Side-chain chemistry of a minibinder against a pyridoxamine 5'-phosphate oxidase family protein

A surface that mixes aromatic and aliphatic side chains with charged groups and exposed backbone poses a double problem: a binder must cover the nonpolar parts without leaving buried polar groups unpaired. The site considered here, on a pyridoxamine 5'-phosphate oxidase family protein from Actinomycetes, is such a surface.

The target sequence is: MALSKSEREAFLAEPHVAALSVEAEPGRAPLTVPIWYHYTPGGRPWVLTGTESRKLNLIRAAGRFTLMVDEVSPRLKYVSVSGNAVDMVAGTRDDLRELASRYLPPQAVEPYIEMAEKEHGPQTKLYLDPEQWVSLDLGSLGDLPVI

The starting binder, a four-helix protein of 94 residues, is: SLVIAHFYFRLDQLEDAAKRIKDKKKRKRSKKRVKALRKEVDDFEKLAKKHPKAFKIVITGKKSSSKIAKELKKRSDDIKDALAALIYLLNRDD

The predicted pose of the binder on its target:
Amino acid sequence: MALSKSEREAFLAEPHVAALSVEAEPGRAPLTVPIWYHYTPGGRPWVLTGTESRKLNLIRAAGRFTLMVDEVSPRLKYVSVSGNAVDMVAGTRDDLRELASRYLPPQAVEPYIEMAEKEHGPQTKLYLDPEQWVSLDLGSLGDLPVI
Amino acid sequence: SLVIAHFYFRLDQLEDAAKRIKDKKKRKRSKKRVKALRKEVDDFEKLAKKHPKAFKIVITGKKSSSKIAKELKKRSDDIKDALAALIYLLNRDD
Repeated sequence: MALSKSEREAFLAEPHVAALSVEAEPGRAPLTVPIWYHYTPGGRPWVLTGTESRKLNLIRAAGRFTLMVDEVSPRLKYVSVSGNAVDMVAGTRDDLRELASRYLPPQAVEPYIEMAEKEHGPQTKLYLDPEQWVSLDLGSLGDLPVI
Repeated sequence: SLVIAHFYFRLDQLEDAAKRIKDKKKRKRSKKRVKALRKEVDDFEKLAKKHPKAFKIVITGKKSSSKIAKELKKRSDDIKDALAALIYLLNRDD
């Protein structure tokens, strides 16, 4: 069953690791990589990515990208959202804190930011303006046939 | 199980990302982190296979006072957290 508008937005608001997908050069399959994102229902998802990253260069060229999130336990479901890449701005330490707070326990956030800043160069904050949604809820894992 | 298969799928993605890091020192450190997490998933799989009833309770989101079900849930949650943390660190082009 497809999710309702409120259900797909609520699912995207949960801190799942997304698959980011963007078209590549002609003749090559799309680039698909895991990524953190932030989202509030009704709004635009956003990501942080390296300013010189291949994924950001491809997004600049294509002008659009897709985020897909899924869950395999306790339910099997996914939500995919595609749209235009908008509002590219310099990412800040506060942006990283906001992202890390979604995915990490509170006490781990500041140590993680310190480590990440040592490992990464300049970051770009990038928004997705939602245009197309695809979703499916396959139901509770406990209710599925054998496996 | 789908849960365990999903963990290994994520580990394979992270290992590929770690291999693509150009800085040798960062690459070595990142490969070590992925290897350590893979061992945690291996150990989790062994424990889950030893206790299939408790494992099913955990993966269906049900509560249990069982000591082994609580241990499996804690390990599953810790693995999920570690996988999420490594995604940001190991994005190849960051």

All structures and outcomes are computed predictions, and none is confirmed by experiment. Each step mutates the current lead, initially the starting design, and residues belong to the binder unless assigned to the target.

The first step combines Lys26 to His, Gly61 to Tyr and Leu89 to Met. Of lead and variant, the lead is the better predicted binder. Lys26 in helix 2 hydrogen-bonds to the backbone of target Glu119, while Leu89 in helix 4 rests against target Tyr112, Met115 and Ala116. The variant cannot be placed reliably, so the cause remains open.

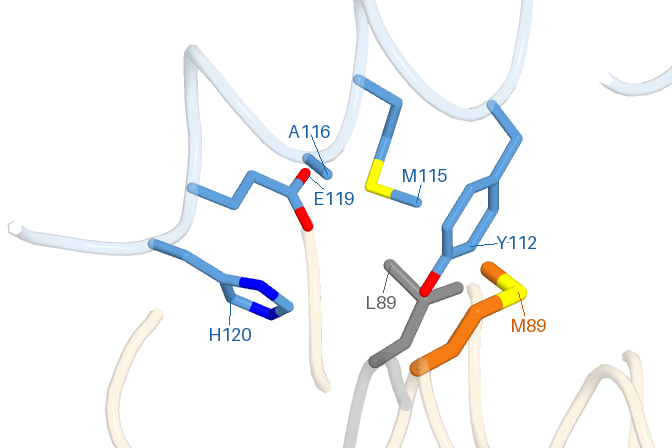
Leu89 to Met beside target Tyr112, Met115 and Ala116, with the old side chain gray, the new one orange and target residues blue. Here and below, any dashes link polar atoms that lie close in one sampled model; the discussion ignores those that don't recur across predictions.

For Ile59 to His, Arg92 to Lys and Asp94 to Arg, the computed consequence is a large loss of binding. Ile59 in helix 3 lies against target Leu141, a nonpolar contact that histidine may suit poorly, although no dependable complex emerges to separate the mutations.

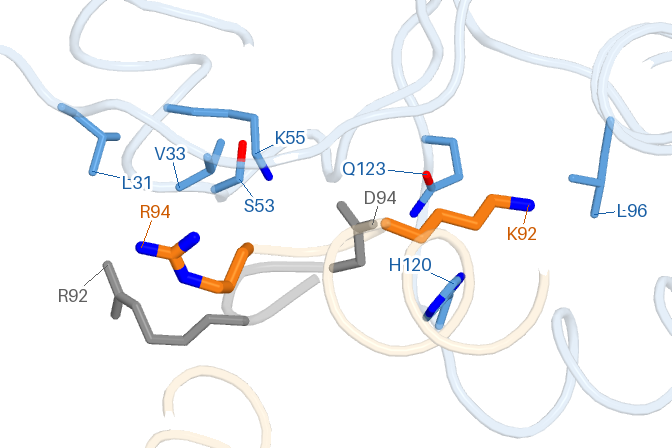
Asp94 to Arg and Arg92 to Lys, overlaid on the earlier pose near target Val33, Ser53 and Lys55.

With Tyr88 to Gln, the binder is predicted to hold the target more avidly, and this variant becomes the current lead. The tyrosine on helix 4 contacts target Trp36, Leu96, Tyr112, Ala116 and His120. Glutamine stays against target Trp36 and Tyr112 and hydrogen-bonds to the backbone of the former, suggesting that a well-placed polar group outweighs bulk here.

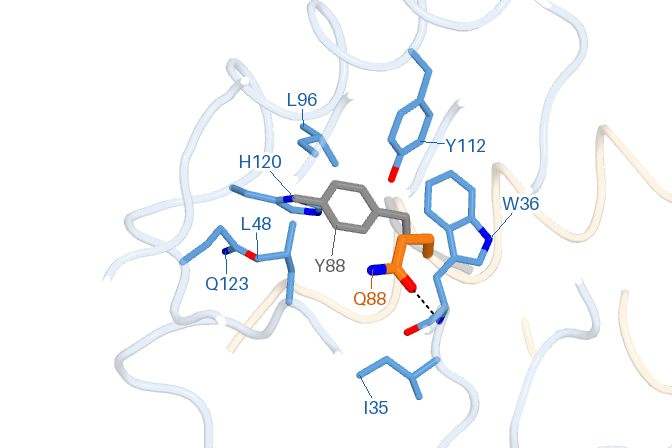
Tyr88 to Gln among target Trp36, Leu96, Tyr112 and His120.

There is reason to expect that Leu2 to Met, Arg33 to Met and Leu89 to Phe together weaken binding. Position 2 shifts from target Val72 to target Leu141 and Val146, Met33 trades a salt bridge with target Glu119 for contact with target Met115, and Phe89 loses touch with target Ala116. Any of these changes could contribute.

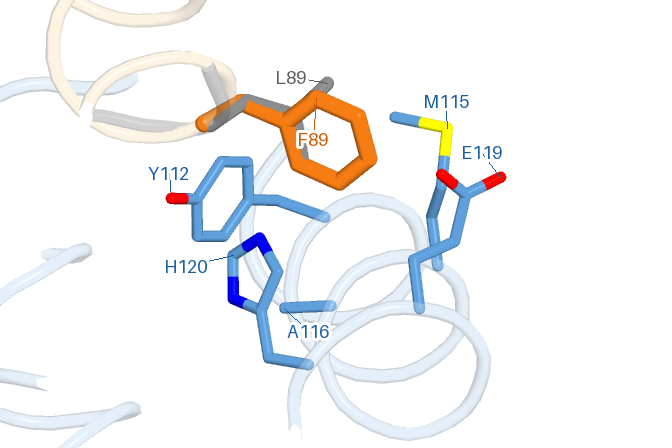
Leu89 to Phe beside target Tyr112, Met115 and Ala116.

The predicted effect of Gln88 to Met is negative. Methionine lies against target Pro34, Ile35 and Trp36 but cannot donate glutamine's hydrogen bond. Leu2, Lys26 and Ile59 also lose contacts, as though position 88 helps seat the whole binder.

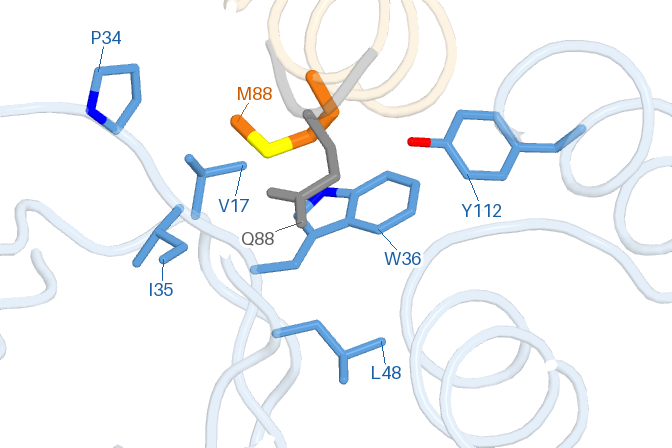
Gln88 to Met near target Pro34, Ile35 and Trp36.

Taken together, Lys26 to His, Ala85 to Trp and Asp93 to Arg appear to disfavor modelled binding strongly. Ala85 sits against target Tyr112, where an indole may not fit, but the variant's placement is too uncertain to establish this.

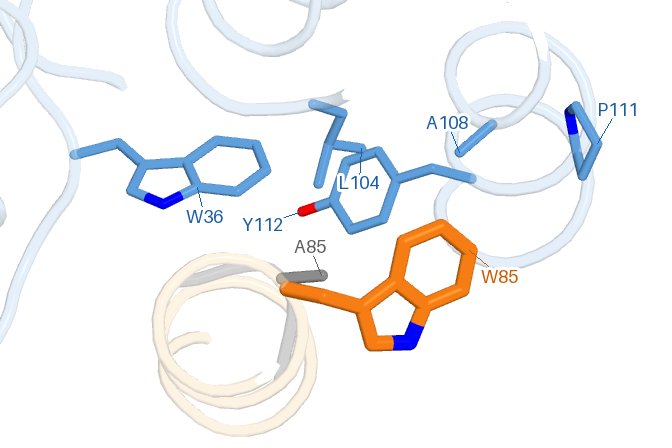
Ala85 to Trp near target Trp36, Leu104 and Tyr112.

Between the current lead and an Ala84 to Pro variant, the lead is by far the better predicted binder. The backbone of Ala84 hydrogen-bonds to target Trp36. Proline lacks an amide hydrogen and may distort helix 4, which could explain why no reliable complex is found.

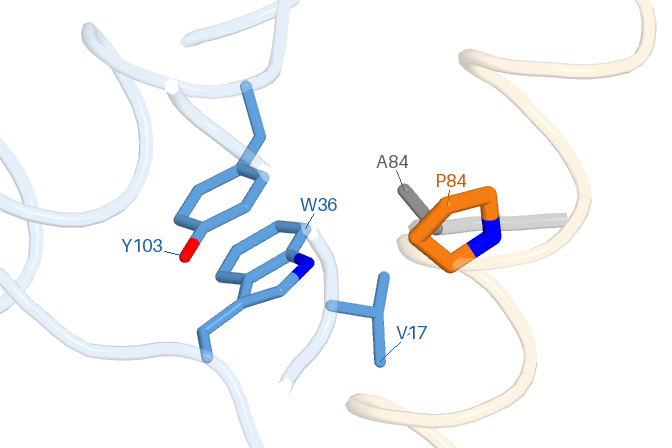
Ala84 to Pro near target Val17, Trp36 and Tyr103.

Gln88 to His brings a large computed loss in complex formation. No convincing bound arrangement remains. Although histidine is polar, its rigid ring may be unable to reach the backbone of target Trp36 as glutamine does.

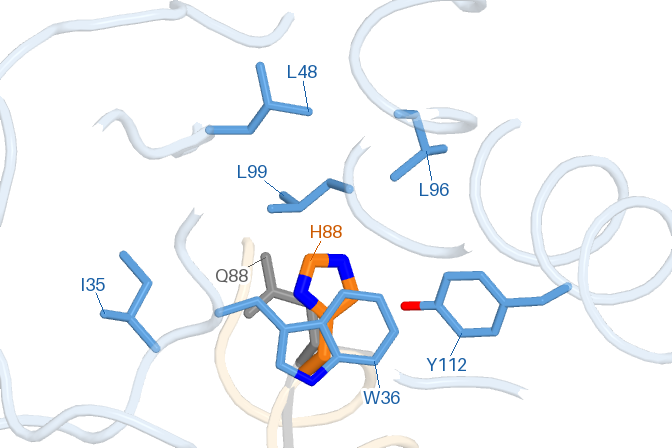
Gln88 to His among target Trp36, Leu48 and Tyr112.

With Asp81 to Gly, the binder is expected to bind less avidly. Asp81 rests on target Pro105, whereas glycine only grazes target Tyr103 and Leu104, and Lys26 and Arg33 lose their polar links to target Glu119. Removing the side chain may both reduce packing and loosen helix 4.

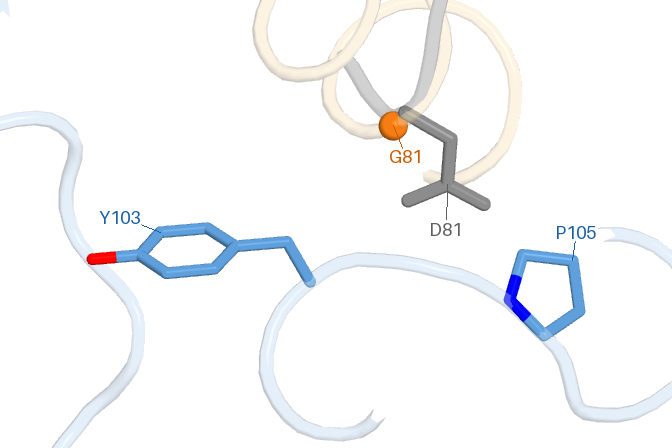
Asp81 to Gly beside target Tyr103 and Pro105.

Asp93 to Arg, now tested alone, is expected to make binding weaker. In the C-terminal tail, the aspartate only brushes target Glu119 and His120. Arginine pairs its backbone with that of target Arg54, but Lys26 loses its hydrogen bond, and positive charge may be unwelcome near target Arg54 and Lys55.

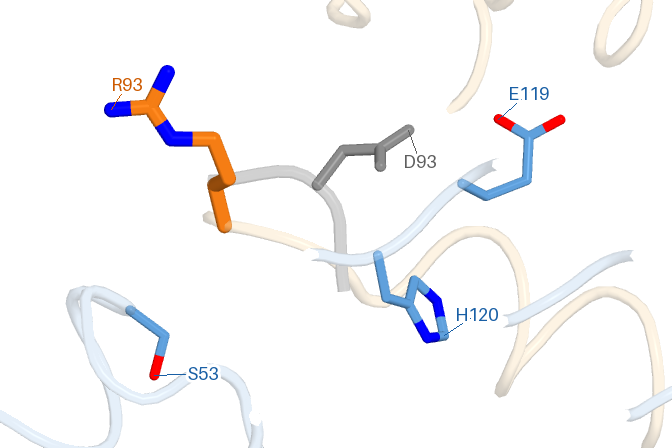
Asp93 to Arg near target Ser53, Glu119 and His120.

The modelled effect of Lys26 to Leu, Val58 to Asn and Leu89 to Phe is strongly negative. Leucine cannot reproduce the lysine's hydrogen bond to target Glu119, though without a trustworthy complex the loss cannot be apportioned.

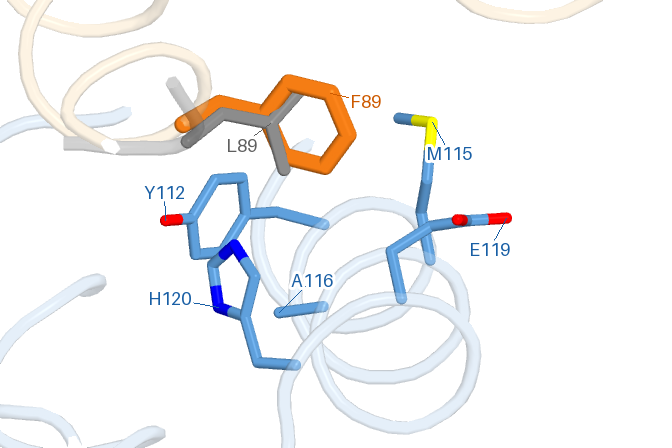
Leu89 to Phe near target Tyr112, Glu119 and His120.

Taken on its own, Arg92 to Lys appears to disfavor predicted binding. The arginine has no stable partner and the lysine merely skims target Val33, so the contacts do not explain the result.

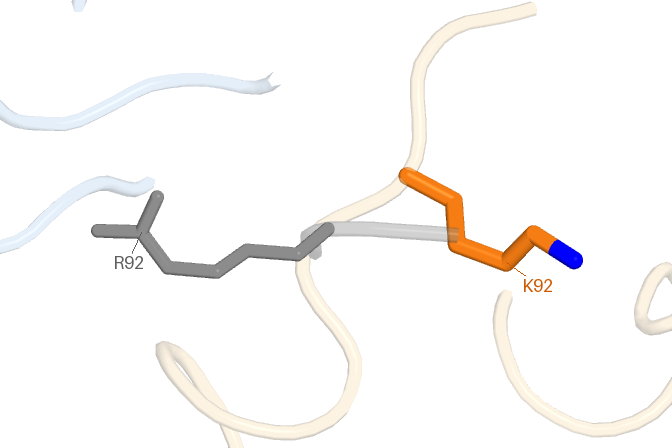
Arg92 to Lys, with the old binder overlaid on the new pose and no target residue close enough to draw.

Of the current lead and a His6 to Arg variant, the better predicted binder is the variant, which is carried forward. His6 in helix 1 makes no persistent contact at this stage. The longer, positively charged arginine forms a salt bridge with target Asp70 and lies along target Val72, plausibly putting both its charge and its aliphatic stem to use.

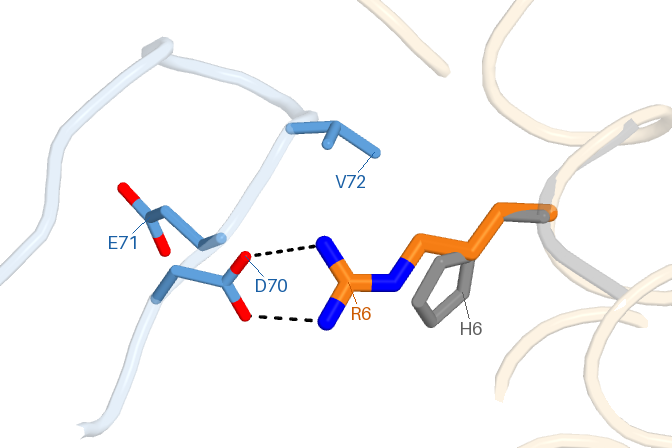
His6 to Arg beside target Asp70, Glu71 and Val72.

For Arg33 to Lys, Ile87 to Phe and Asp93 to Leu, the computed consequence is a large loss. In the lead, Arg33 pairs with target Glu119, Ile87 covers target Val17 and Pro34, and Asp93 now hydrogen-bonds to target Gly121 and Gln123. All are put at risk, and the variant has no well-defined placement.

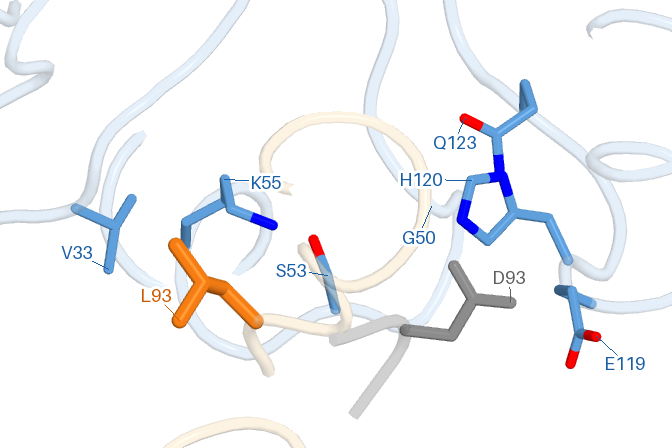
Asp93 to Leu, overlaid on the earlier pose near target Ser53, His120 and Gln123.

With Asp81 to Ile, Gln88 to Arg and Arg92 to Tyr, the binder is predicted to bind more avidly, and all three enter the current lead. Ile81 keeps the contact with target Pro105. Arg88 remains against target Trp36 and Tyr112, now hydrogen-bonding to the latter and to the backbone of target Leu48. Tyr92 retains a backbone bond to target Lys55, adds packing against target Thr49, Gly50 and His120, and bonds to the backbone of target Gly121 and Pro122. The gain belongs to the mutations jointly.

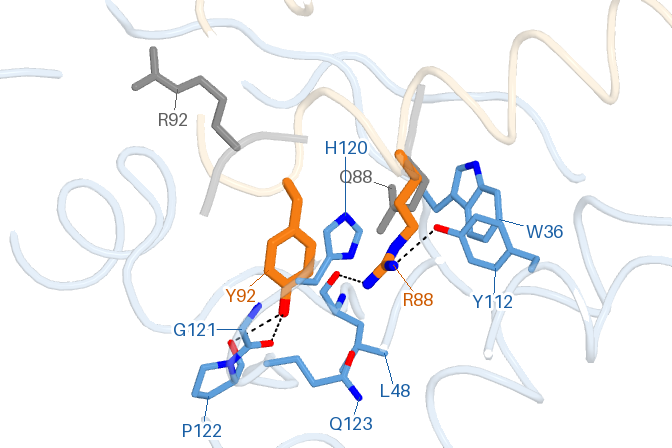
Gln88 to Arg and Arg92 to Tyr among target Trp36, Leu48, Tyr112 and His120.

Tyr92 to Asn is expected to make binding neither stronger nor weaker, so tyrosine stays. Asparagine preserves the contacts with target Lys55 and His120 and finds hydrogen bonds to target Gly50 and Gln123. The ring therefore seems dispensable when other polar contacts compensate.

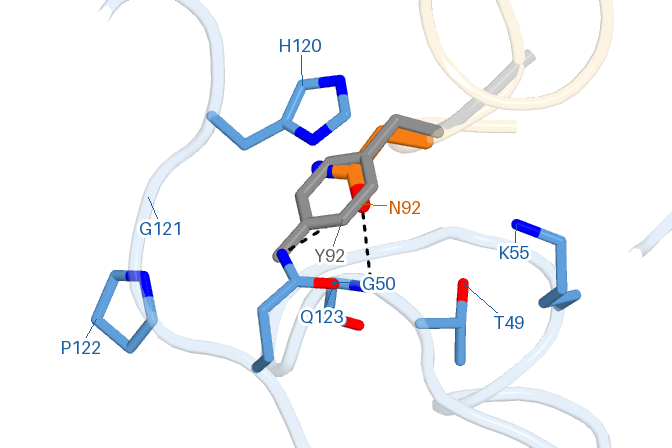
Tyr92 to Asn among target Gly50, Lys55, His120 and Gln123.

The predicted effect of Ser1 to Ile, Ala84 to Leu and Asp94 to Glu is strongly negative. Position 1 remains unengaged and Leu84 reaches target Tyr103, but Glu94 loses the backbone bonds to target Arg54 and Lys55. Leu2 and Ile59 also lose contacts, perhaps because added bulk at position 84 shifts the binder.

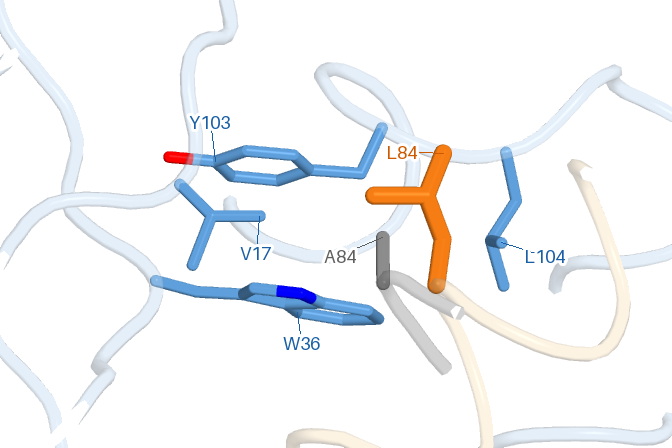
Ala84 to Leu near target Trp36, Tyr103 and Leu104.

Taken on its own, Asp93 to Leu appears to disfavor computed binding sharply. The backbone bond to target Arg54 survives, yet target Tyr112 loses its packing with Ala85 and its hydrogen bond with Arg88. Local contacts hardly explain so large a loss, though aspartate's charge may suit this basic neighborhood.

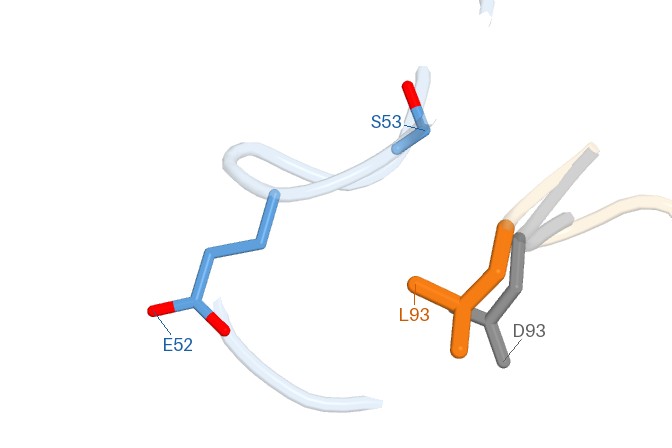
Asp93 to Leu beside target Glu52 and Ser53.

The best design overall carries His6 to Arg, Asp81 to Ile, Tyr88 to Arg and Arg92 to Tyr. It is predicted to bind far better than the start, with a confidently modelled interface.

Its sequence is: SLVIARFYFRLDQLEDAAKRIKDKKKRKRSKKRVKALRKEVDDFEKLAKKHPKAFKIVITGKKSSSKIAKELKKRSDDIKIALAALIRLLNYDD

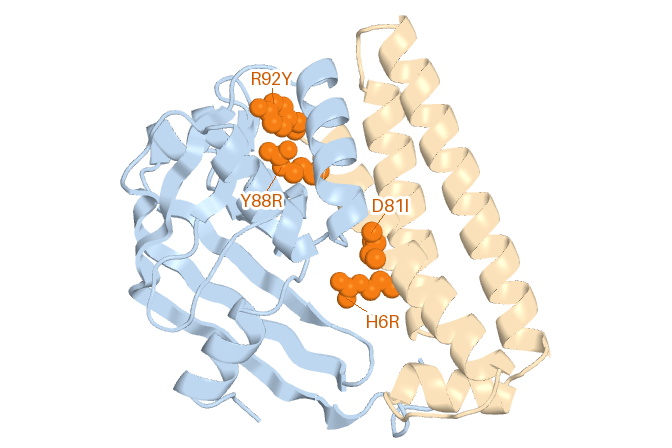
The final complex, with the target pale blue, the binder pale orange and side chains that differ from the start as orange spheres.

The predictions favor an interface carried by helix 4: small residues at 84 and 85, aliphatic ones at 87 and 89, and a side chain at 81 that reaches target Pro105. Position 88 does best with a flexible hydrogen-bond donor, glutamine or arginine, beside target Trp36 and Tyr112. Around this core, the favored design pairs Arg6 with target Asp70, directs basic residues at 26, 29 and 33 toward target Glu119, and keeps Leu2 and Ile59 nonpolar. The tail accepts tyrosine or asparagine at 92 and retains its aspartates near target Arg54 and Lys55. The predictions argue against glycine at 81, proline at 84, methionine or histidine at 88, lysine at 92, and leucine or arginine at 93. Added bulk at 84, 85, 87 and 89 also looks unfavorable, although that evidence comes only from combined mutations.